# An antibody Fv against a putative modified peptide from Duganella

The target is a putative modified peptide from an unclassified Duganella, possibly just one domain of it.

Target sequence: MNLPSHSSDAVNVLLDKLANDDDFRAKLLAQPAETLAGIGINAGAGDIPDLRTLPSKEVVQANRVAMQEKLGSPVAMALFLLAGTV

Starting Fv: VH: QVQLQQSGAELVRPGTSVKVSCKASGYTLTFLLLEWIKQRPGQGLEWIGVILVSDGDTNYNEKFRVKATLTADKSSSTAYMQLSSLTSDDSAVYFCARAQHDYWGQGTLVTVSA VL: DIVMTQAAPSVPVTPGESVSISCRSSKSLVSDDDNYQLFWFLQRPGQSPQVLIYRASDRFSGVPDRFSGSGSGTAFTLRISRVEAEDVGVYYCMQGFELPFTFGSGTRLEIK

This is the structural model for those sequences.
């Protein structure tokens, strides 16, 4: 299953929720495929690795512009989901 | 267990190109990100870039963006790196690794000699 | 790019003693309160690098507990207690916080 390129709108929603929404963050760690699908990021079930960690709200806020620019690419999103690389 | 097998040593002339390969095999390949690292003799490690094998998307260290081209064959779980316009500065061992950094290939020695 | 600095190019050690190897980053590597995107590798002569420590302090599977990592923010240390002959090689730190990933210049462990 490929991770497709993501719209800037979907990346923006993701970053807003990671920076501000504890419930979303918990859901993303527990049910990553369903949670991402709910904001328009489609990855097939079973293709998303176990999330070990997410950047803190503070780290997301501090790196928001760079993350918005990068996470539109499939490889960058994959590294973020795999290891929290910003 | 994941294994990364790289292609054999290359002896090439300046100004030519070379293409090296890294084949992944094992039990847990649901998400395959392969990265390449350069090590010149007696020197440290430089990260070249990464490819997501499933769709061929890449990210390059800007230092290598012109020198290196990463491609992949999804059906064989193989990544390739082509180095162009070779000079003696390109003589190095090139490693592939999984982007979790836990499994590394054995390295491919590239020697650029006139 | 994040610059990783290993100020000591080599450290000598007597077998059975302990050593520490330092690494600094030009930018904080913190991901959350307890998670730092910092790796330590050992490269033995003629071999590929092998990961020892991830997230600054977590030992990779099969790595002896005499290897330990510590540090936070921009400053990190690898400690090797009871050094053995098999520990000889070059130790590299690497940041995994952002692309491009970058390595320190390496610290060679030398037996005296």
């Amino acid at each position: 299953m490929n991770l497709p390129s993501h719209s800037s709108d979907a990346v923006n929603v993701l970053l807003d929720k990671l920076a501000n929404d504890d419930d979303f963050r918990a859901k993303l760690l527990a049910q990553p495929a369903e949670t991402l699908a709910g904001i328009g990021i489609n990855a097939g079930a079973g293709d998303i690795p176990d999330l070990r960690t997410l950047p803190s709200k503070e780290v997301v806020q501090a790196n928001r512009v760079a993350m918005q620019e990068k996470l539109g690419s499939p490889v960058a999103m994959a590294l973020f989901l795999l290891a929290g690389t910003v | 267990q994941v294994q990364l097998q790289q292609s054999g040593a290359e002896l090439v002339r300046p100004g030519t190109s070379v293409k090296v390969s890294c084949k992944a095999s094992g039990y847990t390949l649901t998400f395959l990100l392969l990265e390449w690292i350069k090590q010149r003799p007696g020197q440290g490690l430089e990260w070249i870039g990464v490819i997501l094998v499933s769709d061929g998307d890449t990210n390059y260290n800007e230092k290598f963006r012109v020198k290196a081209t990463l491609t992949a064959d999804k059906s064989s779980s193989t990544a390739y790196m082509q180095l162009s316009s070779l000079t003696s500065d390109d003589s190095a061992v090139y490693f592939c690794a999984r982007a979790q950094h836990d499994y590394w290939g054995q390295g491919t020695l590239v020697t650029v000699s006139a | 790019d994040i610059v990783m600095t290993q100020a000591a190019p080599s450290v000598p050690v007597t077998p059975g003693e302990s050593v520490s190897i330092s690494c600094r980053s030009s930018k904080s590597l913190v991901s959350d309160d307890d998670n730092y995107q910092l790796f330590w590798f050992l490269q033995r002569p003629g071999q590929s690098p092998q990961v020892l420590i991830y997230r600054a302090s977590d030992r990779f599977s099969g790595v002896p507990d005499r290897f330990s990592g510590s540090g936070s923010g921009t400053a990190f240390t690898l400690r090797i207690s009871r050094v053995e002959a098999e520990d000889v090689g070059v130790y590299y730190c690497m940041q995994g916080f952002e692309l491009p990933f970058t390595f320190g210049s390496g610290t060679r462990l030398e037996i005296k």

All structures and binding effects here are a model's informed guesses, not measurements.

## The hydrophobic patch and surrounding loops

The first candidate is H:L33S/L:E98D, and against the starting design it computes as strongly negative for binding. (H: and L: mark the antibody's heavy and light chains, each numbered sequentially; target residues have no prefix.) H:L33 rests against A78 and L79, while L:E98 only grazes K70, T85 and V86. The model cannot place the variant reliably. Trading a hydrophobic contact for a small polar serine is a plausible cause, though the mutations are not tested separately.

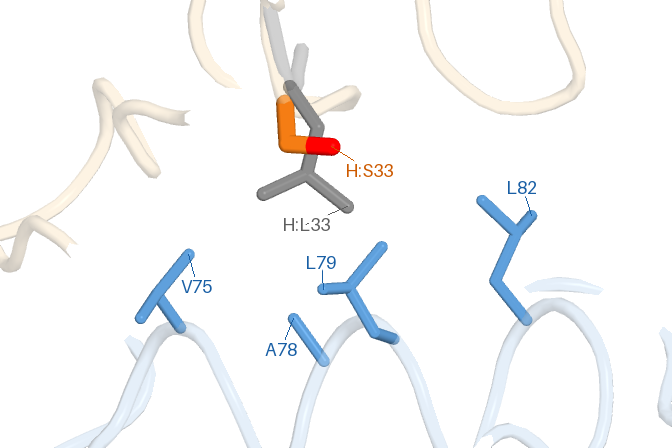
H:L33S overlaid on the starting pose near V75, A78, L79 and L82, with the old side chain gray, the new one orange and target residues blue. In every panel, a dashed line is a polar contact in that particular model; the text counts only contacts that most of the models share.

Next is H:F31Y/L:R55G/L:F101Y, which, per the model, probably lowers affinity. The pose changes: H:Y31 leaves the phenylalanine's partners L3, P49 and A78 for A43 and V75, and its backbone hydrogen-bonds to D47. L:Y101 adds a hydrogen bond to its existing contact with T85, while L:G55 loses a faint contact with R52. New hydrogen bonds do not guarantee a better interface.

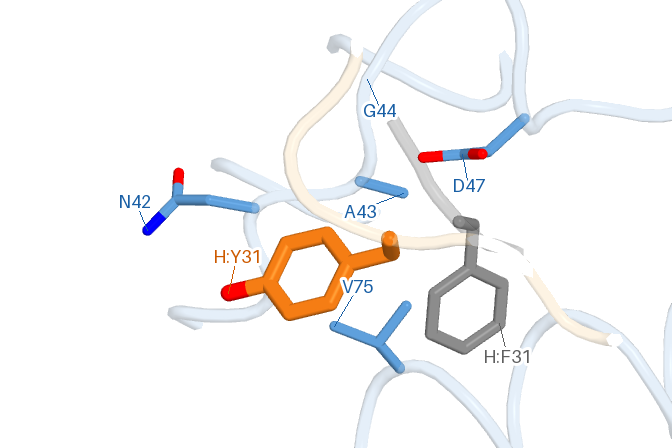
H:F31Y near A43, D47 and V75, with the old binder overlaid on the new pose.

All told, the H:L52F/L:F101W variant is predicted to bind much more weakly. H:L52 lies against P74 and V75, and L:F101 against T85. With both enlarged, no dependable pose emerges, perhaps because one or both sites lack room.

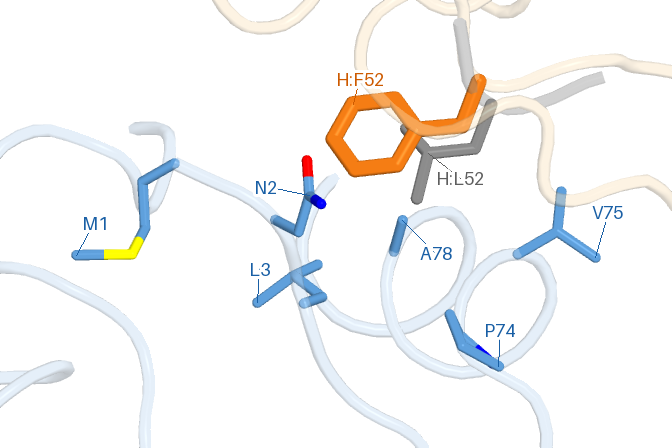
H:L52F overlaid on the starting pose near P74, V75 and A78.

With H:T58I/L:V30M/L:D32H, predicted affinity worsens sharply. H:T58 and L:V30 merely brush V75 and V59, respectively, but L:D32 hydrogen-bonds to T53 and contacts S56. The variant's placement is too uncertain to show which change matters, and the starting design remains the current lead.

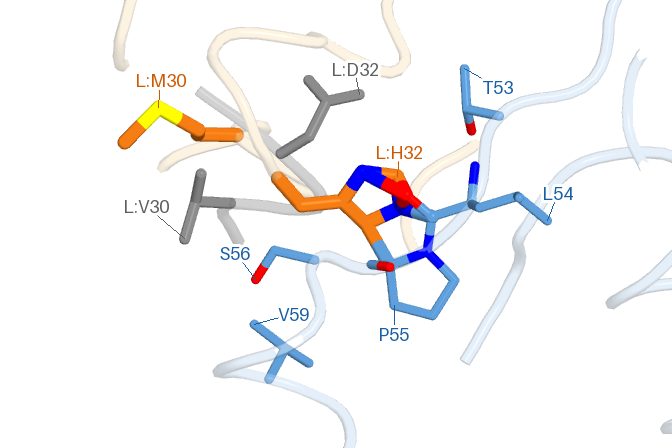
L:D32H and L:V30M beside T53, L54, P55, S56 and V59.

## CDR-L1 and CDR-L3

Computed against the current lead, L:V30L/L:S31F is positive for binding. Leucine at L:30 makes as little contact with V59 as valine does. L:F31 keeps the serine's backbone hydrogen bond with S56 and adds contacts with T53, L54, P55 and G84. The ring covers surface that serine cannot reach, making it the likelier contributor. Both mutations are carried forward.

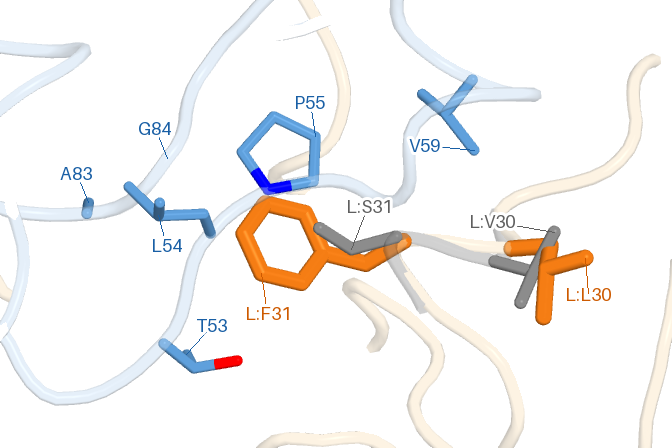
L:S31F and L:V30L near T53, L54, P55, V59 and G84.

The model suggests that L:L30W/L:F97R greatly lowers affinity. L:W30 now sits firmly against V59, and the L:G96 backbone gains a hydrogen bond to T85. However, L:R97 keeps only the backbone bond with V86, giving up the ring's contacts with V59, N63 and V86, and H:V50 loses V75. A flexible, charged side chain probably suits this largely nonpolar spot poorly.

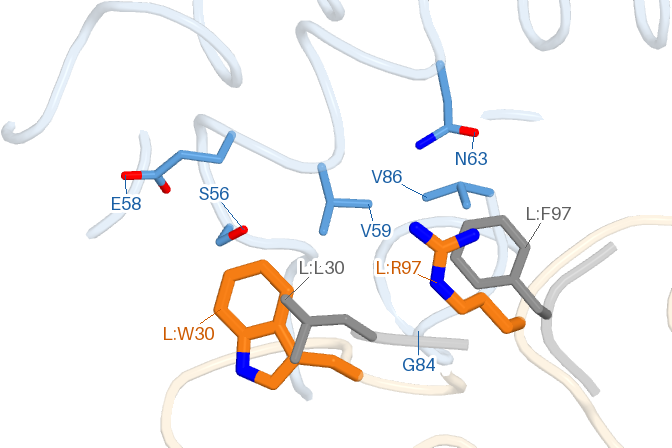
L:F97R and L:L30W near V59, N63 and V86.

The H:L33F/L:F31L/L:L99M variant is expected to bind far more weakly. In the current lead, H:L33 meets A78, L79 and L82, L:L99 meets L79 and T85, and L:F31 covers T53 to P55 and G84. All the replacements are hydrophobic, yet the model finds no convincing pose, suggesting that shape matters too.

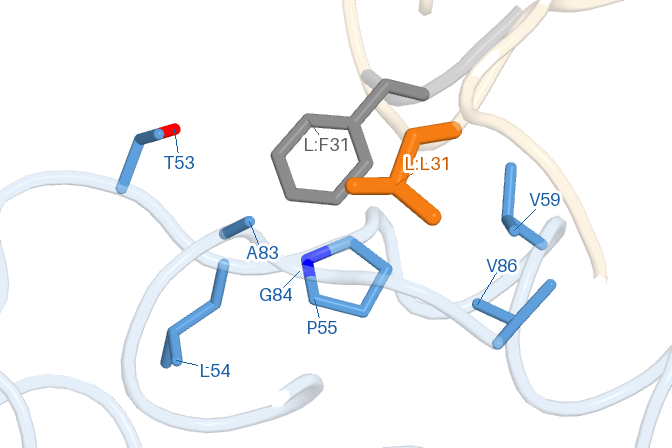
L:F31L overlaid on the current lead's pose near T53, L54, P55 and G84.

Under L:F31I/L:R55L/L:F97Q, modelled affinity declines. L:I31 retains most of the ring's partners but loses L54, and L:Q97, like arginine, keeps only the backbone bond with V86. Closer contacts from L:L55 to T53 and L:D32 to S56, plus a bond from L:G96 to T85, apparently do not make up for the missing rings.

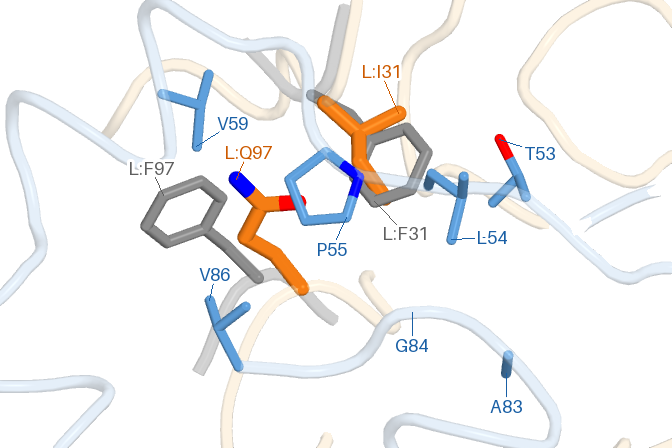
L:F31I and L:F97Q near T53, L54, P55, V59 and V86.

## The heavy-chain loops

The single mutation H:A99I computes as strongly negative for binding. Alanine at this CDR-H3 position scarcely reaches L79, whereas isoleucine presses against L79 and L82, and H:V50 loses its contact with V75. What looks like spare room may be too tight for a branched side chain, which could nudge the target's helix out of place.

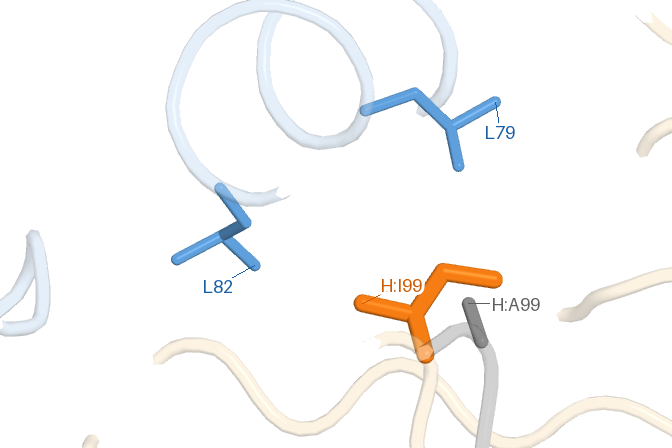
H:A99I beside L79 and L82.

According to the model, H:F31R/H:D57F/L:D32S probably boosts affinity. The pose shifts. H:R31 leaves the phenylalanine's partners P49, A78 and L82, hydrogen-bonds to the backbone of N42, and lies against D47, bonding to it through its own backbone. A positive side chain plausibly suits this acidic neighborhood. H:F57 exchanges the aspartate's hydrogen bonds to S73 and the V75 backbone for ring contacts with L71, S73 and A76. L:S32 gives up the bond to T53 and touches S56.

The hydrophobic center also rearranges: H:L33 and H:V50 turn to F80, shedding contacts with A78, L82 and V75, while H:L52 reaches A76. No single mutation can be credited, and all three join the current lead.

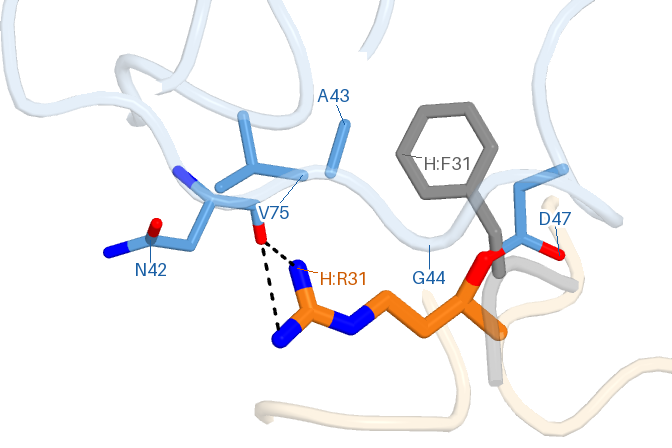
H:F31R near N42, A43, D47 and V75, with the old binder overlaid on the new pose.

On balance, the H:R31F/H:F57S/L:Q37L variant is predicted to bind more weakly. The pose moves back toward the earlier arrangement, with H:F31 on P49 and A78, and H:S57 touching P74 and bonding to the V75 backbone. H:L33 and H:V50 leave F80 for A78 and V75, and L:L37 has a looser hold on G84 than glutamine does. This supports the idea that the arrangement around F80 is the more favorable one.

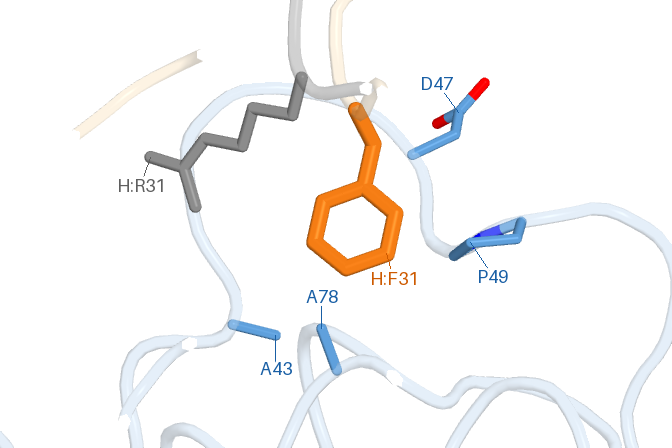
H:R31F near D47, P49 and A78, with the old binder overlaid on the new pose.

With H:L29G, predicted affinity improves. Neither leucine nor glycine does more than skim G46 and D47, so the effect seems indirect. H:Y27 and the H:T30 backbone gain hydrogen bonds to D47, and H:A99 meets F80, although H:L52 loses A76. Glycine may give CDR-H1 the freedom to settle around D47. This candidate becomes the current lead.

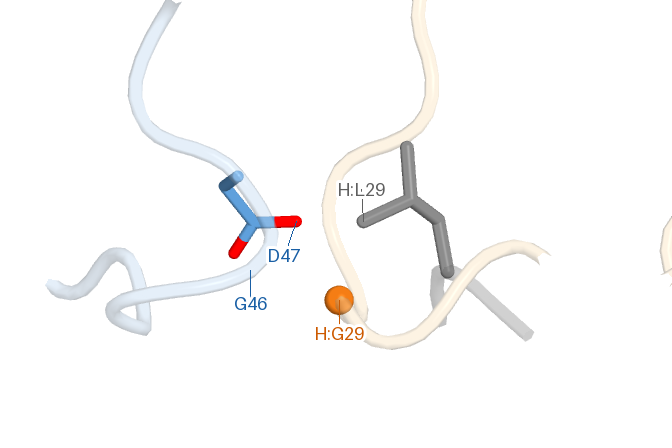
H:L29G beside G46 and D47.

For H:G29F/H:F57I/L:Q37K, the computed effect on binding is strongly negative. The mutations put bulk back at H:29, remove the ring lying on L71, S73 and A76, and introduce a charge beside G84. Any of these could interfere, but without a trustworthy pose their effects cannot be distinguished.

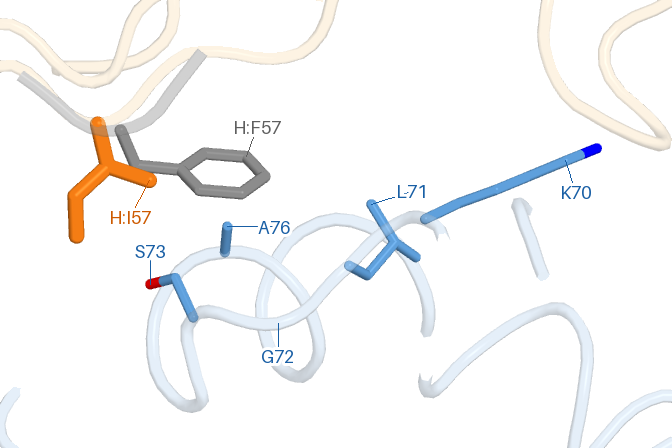
H:F57I overlaid on the current lead's pose near L71, S73 and A76.

## The light chain at the target's loop and C-terminus

Per the model, L:F31Q probably lowers affinity substantially. By now L:F31 bridges two stretches of the target, touching T53, L54 and P55 as well as L81, G84, T85 and V86. Glutamine instead hydrogen-bonds to R25, T53 and the L54 backbone and touches L29. The backbone bond with S56 disappears, the pose shifts, and H:Y27 and H:R31 lose their bonds to D47 and N42, respectively. Fresh polar contacts seem a poor substitute for the ring's broad surface.

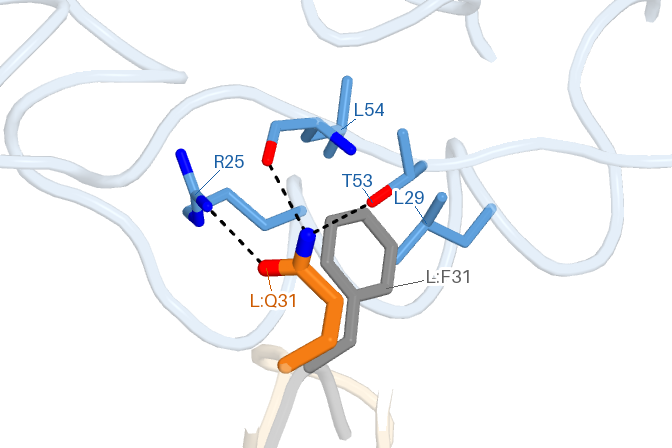
L:F31Q near R25, L29, T53 and L54, with the old binder overlaid on the new pose.

Overall, the L:F31Y variant is expected to bind about as well as the current lead. Tyrosine preserves the S56 backbone bond and nearly all the ring contacts, and now meets L81 through a hydrogen bond to its backbone. Alongside glutamine, this points to the aromatic ring as the important feature. Phenylalanine stays.

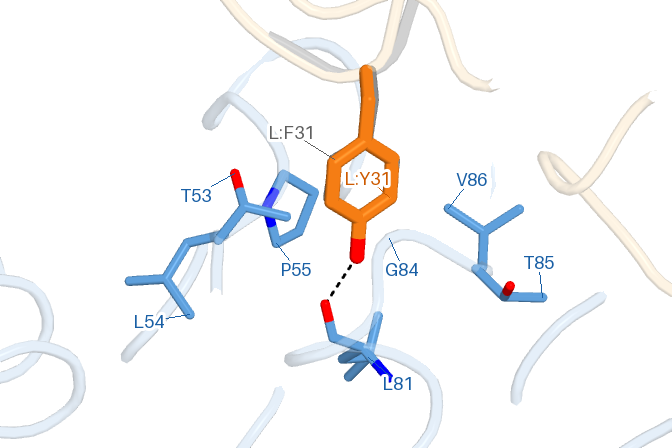
L:F31Y among T53, L54, P55, L81, G84, T85 and V86.

## CDR-H1 and the region around D47

With H:R31K/L:F60Y, modelled affinity is roughly maintained. Lysine keeps arginine's contacts with A43, D47 and V75 and the backbone bond to D47, but not the bond to N42. L:Y60 rests on L51 just as phenylalanine does, and L:F31 loses L81. The N42 bond thus appears dispensable, and the current lead is unchanged.

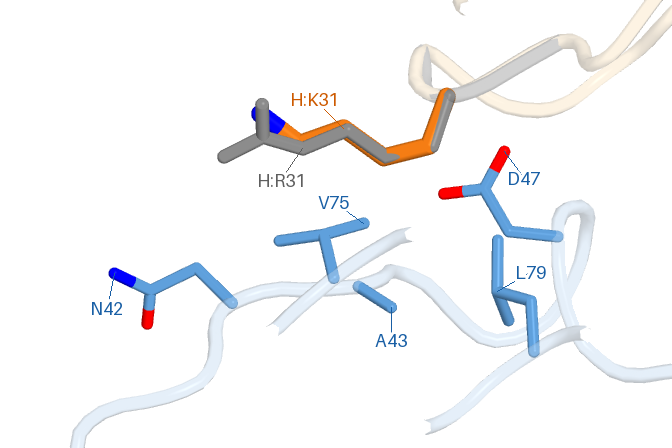
H:R31K near N42, A43, D47 and V75.

Set against the current lead, H:R31S/H:V50I/L:L30N computes as negative for binding. H:S31 hydrogen-bonds to D47 but no longer reaches N42, A43 or V75. H:I50 still contacts F80, and L:N30 remains marginal to V59. Contacts appear elsewhere, including H:L52 with A76 and H:F57 with G72, without rescuing the candidate. Lost reach and charge at H:31 may be responsible, though the other mutations could contribute.

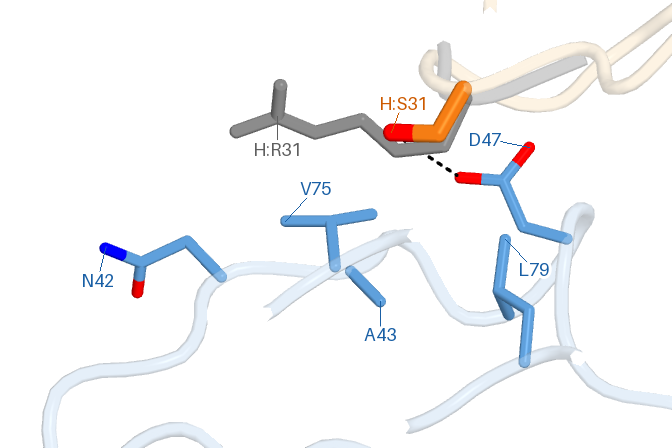
H:R31S near N42, A43, D47 and V75.

## What the target wants from a binder

The best design overall carries H:L29G/H:F31R/H:D57F/L:V30L/L:S31F/L:D32S. It is predicted to bind far better than the starting Fv, and the model is confident about its interface.

Final Fv: VH: QVQLQQSGAELVRPGTSVKVSCKASGYTGTRLLLEWIKQRPGQGLEWIGVILVSDGFTNYNEKFRVKATLTADKSSSTAYMQLSSLTSDDSAVYFCARAQHDYWGQGTLVTVSA VL: DIVMTQAAPSVPVTPGESVSISCRSSKSLLFSDDNYQLFWFLQRPGQSPQVLIYRASDRFSGVPDRFSGSGSGTAFTLRISRVEAEDVGVYYCMQGFELPFTFGSGTRLEIK

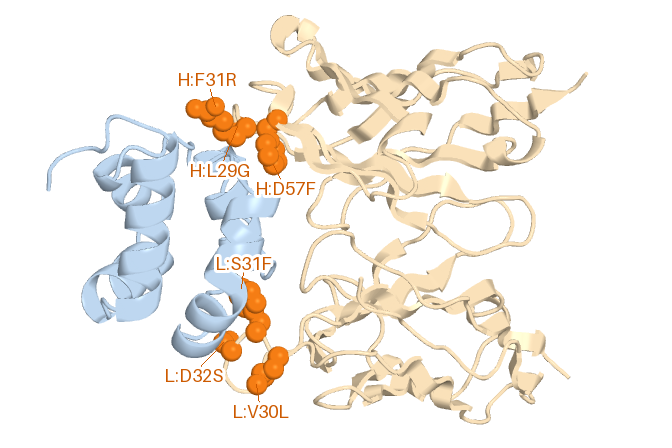
The whole final complex, with the target pale blue, the binder pale orange and side chains that differ from the start as orange spheres.

On the light chain, the predictions favor an aromatic ring at L:31, either phenylalanine or tyrosine, spanning T53 to P55 and the target's C-terminus. They also favor keeping L:F97 against V59 and V86, although it is never changed alone. Backbone hydrogen bonds from these positions to S56 and V86 hold the loops in register.

In the center, the preferred pose gathers H:L33, H:V50, H:A99, L:L99 and L:F101 around F80, with H:L52 on V75 and H:F57 over L71, S73 and A76. This region appears to want closely fitted hydrophobic side chains, including a small one at H:99.

Near D47, the predictions favor glycine at H:29, which accompanies hydrogen bonds from H:Y27 and H:T30, and a long, positive side chain at H:31, either arginine or lysine. Nearby, H:R98 forms a salt bridge with D50, while the like charge of H:D102 beside it remains untested.

The changes to avoid, on these predictions, are extra bulk in the hydrophobic center and the exchange of well-seated aromatic rings for polar or smaller side chains, even when that brings new hydrogen bonds.